# Side-chain substitutions in a minibinder against a PIG-L family deacetylase

The binder covered a broad surface of a PIG-L family deacetylase from Bacteroidota: a stretch of helices and loops with exposed aromatic and aliphatic side chains, bordered by charged residues, and a neighboring strand near the target's C-terminus. The 94-residue binder laid an arginine-rich N-terminal loop and its first helix near that strand, while its second and third helices covered the helical stretch.

Target sequence: MKHRALLIIIAMISACSGSNVDYKKIAAFQENSVPELTMDISDTTRVLAIFPHADDETIAGGLILYLKQKGAAIHLLTLCEHNEMRMNELNCSAEKLGIENVEVSGFVNNSWEDIMNNNISFWYDNKDSIKQTITNKIQQFKPHILITYDSEIGGYGHPEHLVSAELTEDIFLENSENPGFAPEHLLQITLTDELENFLVASSPAYEPTKKLTGSSGLPAPDFALDIRQYWPDKNQAALCHKSQFKTLNKFYIVYEEENRDNHINAFSREYYRVISNF

Starting binder: RRRRRRRLGGMTPAERRKRGAPKRAKRSEKAERLLMALFAALEAKEKAEDELEDLEDDDDEEAEERKEELEDQIDMLDAKIERLLAELEEALDS

All structures and binding outcomes here were computational predictions, and none was measured. Each candidate was built from and compared with the parent, meaning the best design up to that point.

## 1. Arg2→Lys, Leu8→Ser, Arg27→Gln

These three loop substitutions were computed to be unfavorable together. Leu8 had nestled against the target's Met39, His185, Phe223 and Val274, whereas the small, polar serine only grazed the surface. Gln27 gave up arginine's salt bridge to target Glu166, and position 2 made no lasting contact either way. Lost hydrophobic burial and lost charge pairing were both plausible causes. The starting design remained the parent.

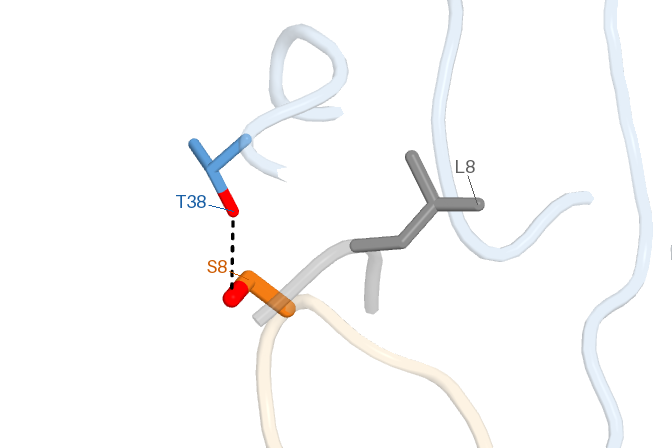
Leu8→Ser near target Thr38, with the old binder overlaid on the new pose, the old side chain gray, the new one orange and target residues blue. Dashes in these pictures mark polar contacts in a single prediction; only those that persist from model to model count as bonds in the text.

## 2. Gly10→Met, Arg27→Trp, Asp50→Gln

The combination was computed to be strongly unfavorable and was dropped. In the loop, Met10 reached the target's Met39, Phe223 and Val274 while binder Leu8 lost most of its contacts, suggesting competition for one patch. Trp27 spread over target Leu162, Glu166, Leu212 and Thr213 but could not form a salt bridge. On helix 2, Gln50 lost a backbone hydrogen bond to target Lys246.

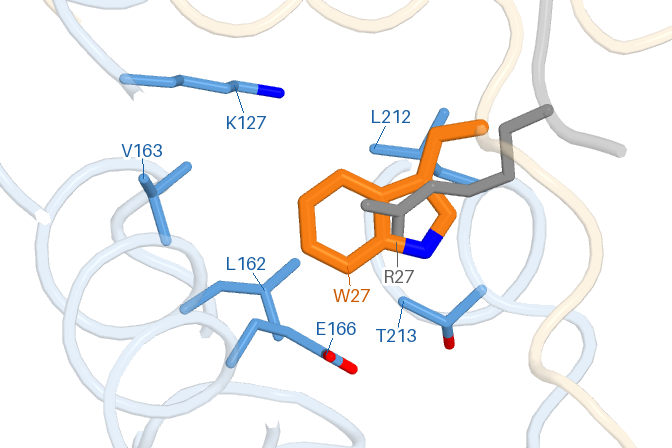
Arg27→Trp among target Lys127, Leu162, Glu166, Leu212 and Thr213.

## 3. Arg16→Gln

This helix 1 substitution was computed to be neutral, so the parent stayed. Arginine had formed salt bridges with target Glu152 and Glu169, though it also sat near the like-charged Arg273. The binder repositioned, and glutamine hydrogen-bonded to target Ser276 and leaned against Phe278. These new contacts may have offset the lost bridges and the lost backbone bonds of binder Met11.

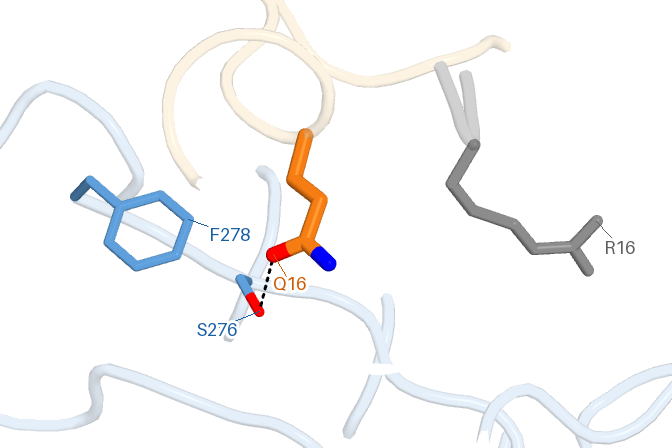
Arg16→Gln with target Ser276 and Phe278, the old binder overlaid on the new pose.

## 4. Leu42→Arg

Computed binding was essentially unchanged, and the substitution was not kept. Both side chains rested against target Pro204 from helix 2. Arginine's aliphatic stem could probably stand in for leucine there.

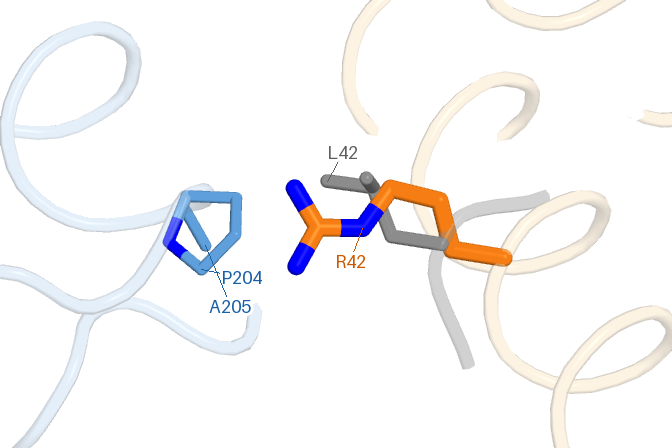
Leu42→Arg beside target Pro204 and Ala205.

## 5. Arg5→Leu, Arg17→Tyr, Leu88→Lys

This candidate was computed to be unfavorable and was set aside. Loop residue 5 traded a salt bridge with target Glu184 for contact with His185. On helix 1, Arg17 had hydrogen-bonded to the target's Leu173 backbone and to Ser176, and tyrosine did neither. Lys88 on helix 3 still met target Pro208. The lost polar contacts may have mattered, but the binder also moved, obscuring each substitution's share.

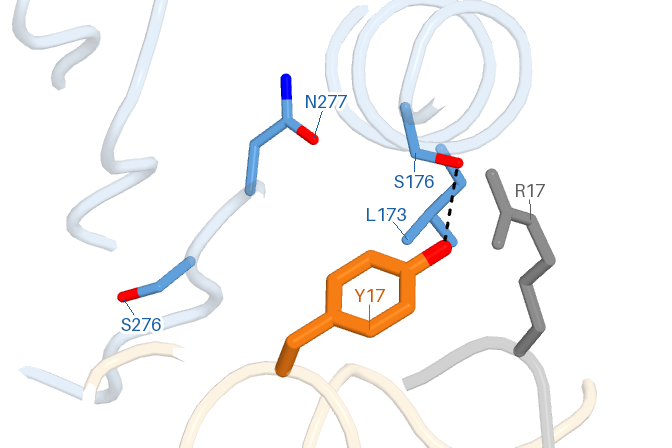
Arg17→Tyr near target Leu173, Ser176, Ser276 and Asn277, the old binder overlaid on the new pose.

## 6. Gln73→Arg

The substitution was computed to be favorable, and this candidate became the parent. Position 73 on helix 3 lay against target Trp112 before and after. An arginine beside an indole ring can make a cation–π interaction, which was one possible explanation. Contacts also changed elsewhere, with binder Leu38 reaching target Ala205 and binder Leu92 reaching Pro208, so the benefit need not have been local.

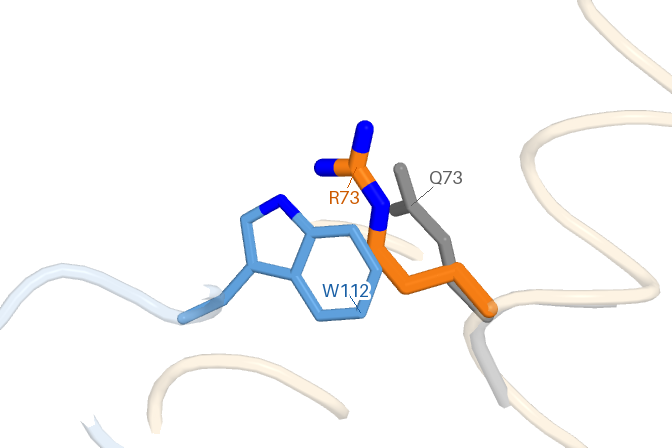
Gln73→Arg against target Trp112.

## 7. Ala41→Val

The computed effect was negligible, and the Arg73 parent was retained. Alanine and valine on helix 2 both merely brushed target Ile115, so the extra methyl groups apparently found little to bury.

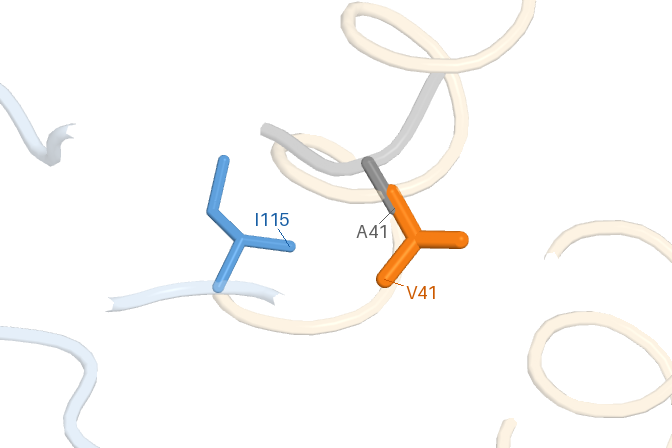
Ala41→Val near target Ile115.

## 8. Arg5→Met

This loop substitution was also computed to be neutral and was not adopted. In this parent, Arg5 no longer bridged to target Glu184 and only skimmed Phe278. Methionine made no persistent contact, but there seemed little left to lose.

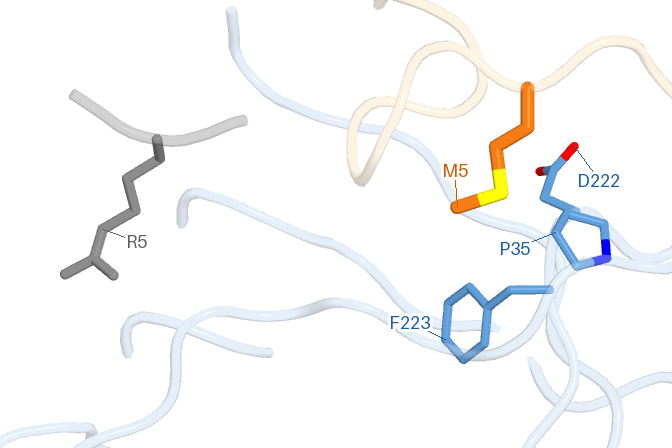
Arg5→Met with target Pro35, Asp222 and Phe223, the old binder overlaid on the new pose.

## 9. Leu8→Phe, Arg17→Met, Lys80→Arg

Together these were computed to be unfavorable, leaving the parent in place. Phe8 kept leucine's partners and added target Leu37 and Leu187. Met17, like tyrosine earlier, lost the hydrogen bonds to target Leu173 and Ser176. On helix 3, Arg80 preserved the hydrogen bond to target Asn118 but lost lysine's packing with Ile115 and Met116. The binder shifted, and the wider contact at position 8 did not rescue the combination.

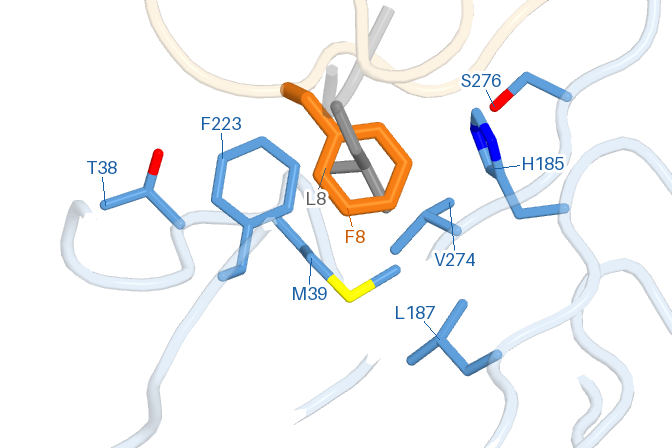
Leu8→Phe among target Met39, His185, Leu187, Phe223 and Val274.

## 10. Arg2→Ile

No real change in binding was computed, and the parent stood. Neither side chain engaged the target from the tip of the N-terminal loop, which likely explained why swapping charge for hydrophobicity mattered so little.

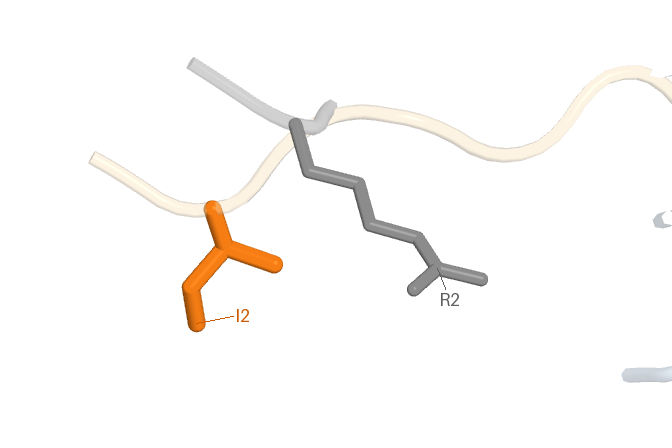
Arg2→Ile with the old binder overlaid on the new pose and no target residue close enough to draw.

## 11. Arg2→Ala, Ala37→Arg, Leu42→Arg

The trio was computed to be unfavorable and was discarded. On helix 2, Ala37 had fitted against target Ile120, while the much longer arginine lay against Phe122 instead. Arg42 added a hydrogen bond to the target's Pro204 backbone, and position 2 remained free. Since Leu42→Arg and a different change at position 2 had each been neutral, Arg37 was the leading suspect, though it was never tested alone.

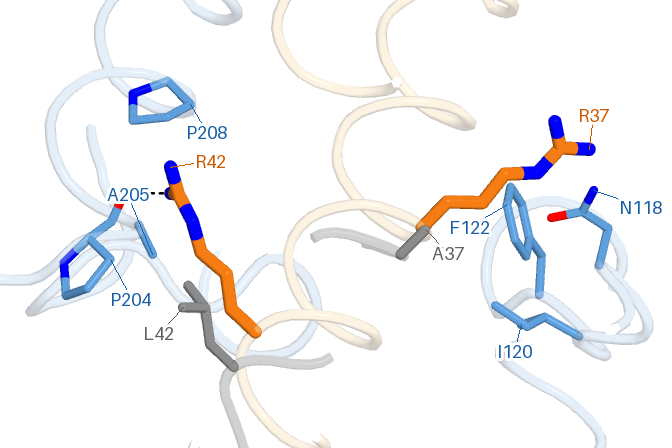
Ala37→Arg and Leu42→Arg with target Ile120, Phe122, Pro204 and Ala205.

## 12. Thr12→Ser, Arg73→Asn, Leu85→Ala

This set was computed to be about level with the parent and was not carried forward. Loop residue Ser12 picked up target Phe278, Ala85 on helix 3 lost a marginal contact with Pro204, and Asn73 still lay against Trp112. Either the other changes compensated for losing arginine, or a positive charge at position 73 was not essential.

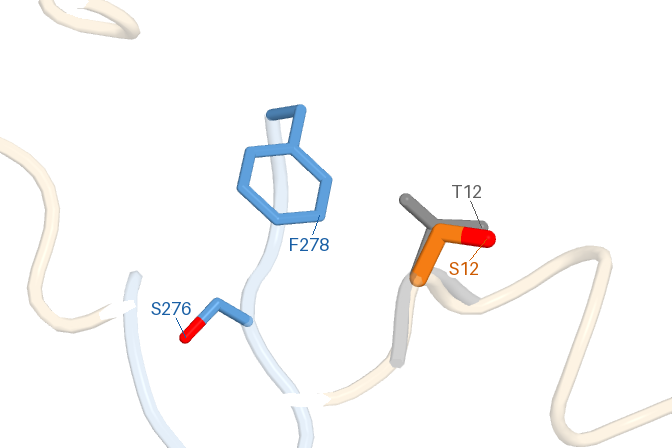
Thr12→Ser near target Ser276 and Phe278.

## 13. Arg33→Pro

Proline here was computed to be unfavorable, so Arg33 stayed. It kept contact with target Tyr124 but removed the salt bridge to Asp125, and binder Glu29 lost its packing with Tyr124. Proline also lacks the amide hydrogen used in helical hydrogen bonding, so distortion of helix 2 may have added to the cost.

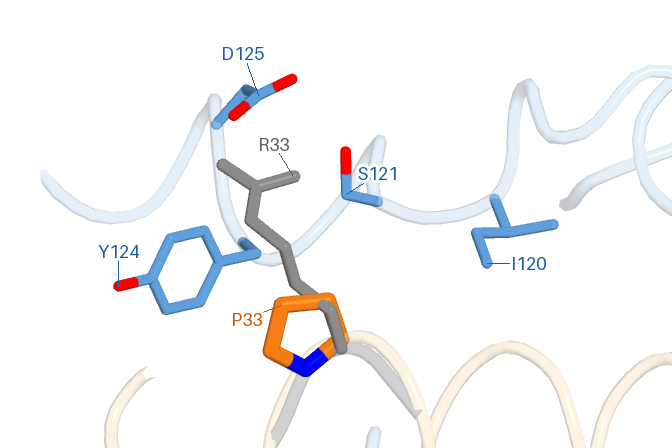
Arg33→Pro with target Ile120, Ser121, Tyr124 and Asp125.

## 14. Glu29→Ala

The substitution was computed to make little difference and was not retained. Glu29, at the start of helix 2, had hydrogen-bonded to and rested against target Tyr124, and alanine did neither. That interaction apparently contributed little, perhaps because water competes well for such bonds.

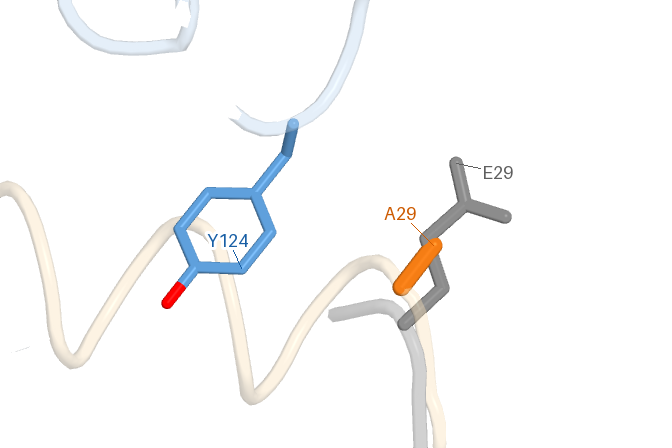
Glu29→Ala beside target Tyr124.

## 15. Pro13→Leu, Leu38→Phe, Phe39→Met

These substitutions were computed to be favorable, and all three joined Arg73 in a new parent. On helix 1, Leu13 reached target Phe172 and Leu173 and formed a backbone hydrogen bond with Ser276, plausibly using the amide hydrogen that proline lacked. On helix 2, Phe38 met target Pro204, where leucine had met Ala205. The flexible Met39 kept target His158 and Pro159, exchanging Gly157 and Ala205 for Tyr156. Binder Asp50 also gained a salt bridge to target Lys246. No single substitution could be given the credit.

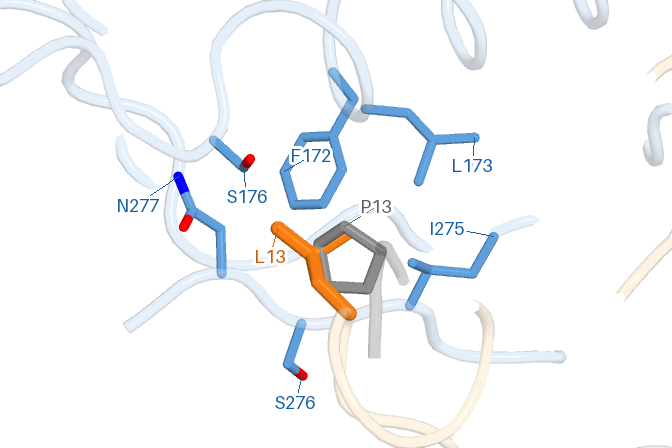
Pro13→Leu among target Phe172, Leu173, Ser176 and Ser276.

## 16. Gly9→Ser

The outcome was computed to be neutral, and glycine was kept. This loop residue had been in only glancing contact with target Asp222 and Val274, and serine found no lasting partner. The binder settled somewhat differently without a clear predicted gain or cost.

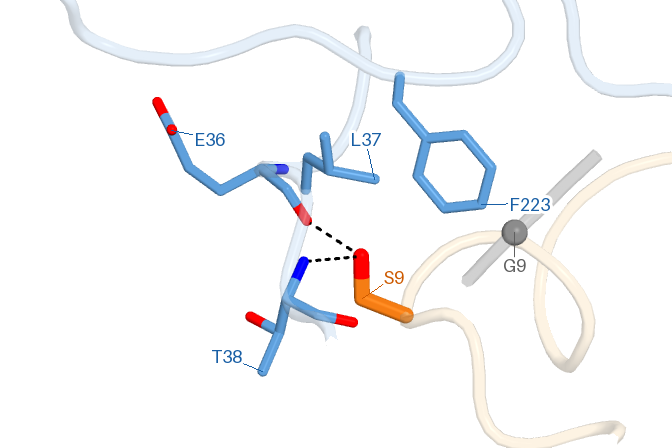
Gly9→Ser with target Glu36, Leu37, Thr38 and Phe223, the old binder overlaid on the new pose.

## 17. Arg6→Trp, Leu35→Met, Phe38→Leu

This combination was computed to be unfavorable and was not adopted. Trp6 brought a previously free loop position onto the target's Met39 and His185. On helix 2, Met35 added target Ala205, Pro208 and Leu212 to leucine's Pro159 and Thr209, while Leu38 met Pro208 rather than Pro204. The binder moved, however, and its Arg33, Met36 and Ala44 lost contact with target Phe122, Tyr124 and Trp112, respectively. The local gains may have come at the expense of seating helix 2.

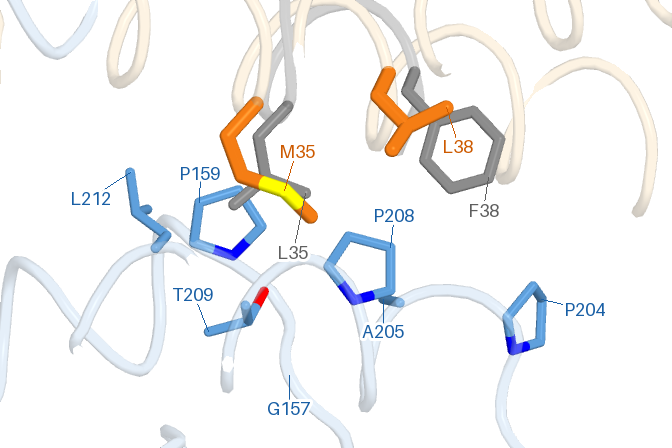
Leu35→Met and Phe38→Leu with target Pro159, Pro204, Pro208, Thr209 and Leu212.

## What the predictions favored for this target

The best design was candidate 15, carrying Pro13→Leu, Leu38→Phe, Phe39→Met and Gln73→Arg. It was computed to be far more favorable than the start, with a confidently modelled interface.

Final binder: RRRRRRRLGGMTLAERRKRGAPKRAKRSEKAERLLMAFMAALEAKEKAEDELEDLEDDDDEEAEERKEELEDRIDMLDAKIERLLAELEEALDS

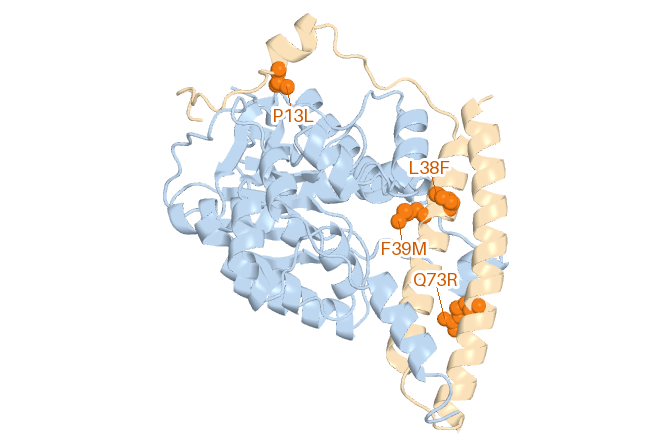
The final complex, with the target pale blue, the binder pale orange and side chains that differ from the start as orange spheres.

The predictions favored a hydrophobic face on helix 2, with binder Leu35, Met36, Phe38 and Met39 covering the target's Phe122 to Tyr124, Tyr156 to Pro159, Pro204 and Thr209. Helix 3 extended it, placing Arg73 against target Trp112 and Lys80 against Ile115 and Met116. At the other end, they favored leucine at binder position 8 near target Val274, and Leu13 beside target Phe172 and Leu173 with its backbone bonded to Ser276.

Around these patches, the preferred designs kept complementary polar groups: binder Arg17 for the target's Leu173 backbone and Ser176, Arg27 for Glu166, Arg33 for Asp125, and acidic residues for Lys246 and Lys250. Binder positions 2, 5, 9, 16, 29, 41 and 42 each tolerated the single substitution tried.

The clearest thing to avoid was proline at binder position 33. Replacing Leu8, Arg17 or Arg27, or adding bulk at position 10 or 37, was also predicted to be unfavorable, though only in combinations. Larger side chains that touched more of the target did not reliably improve predicted binding when contacts elsewhere were lost.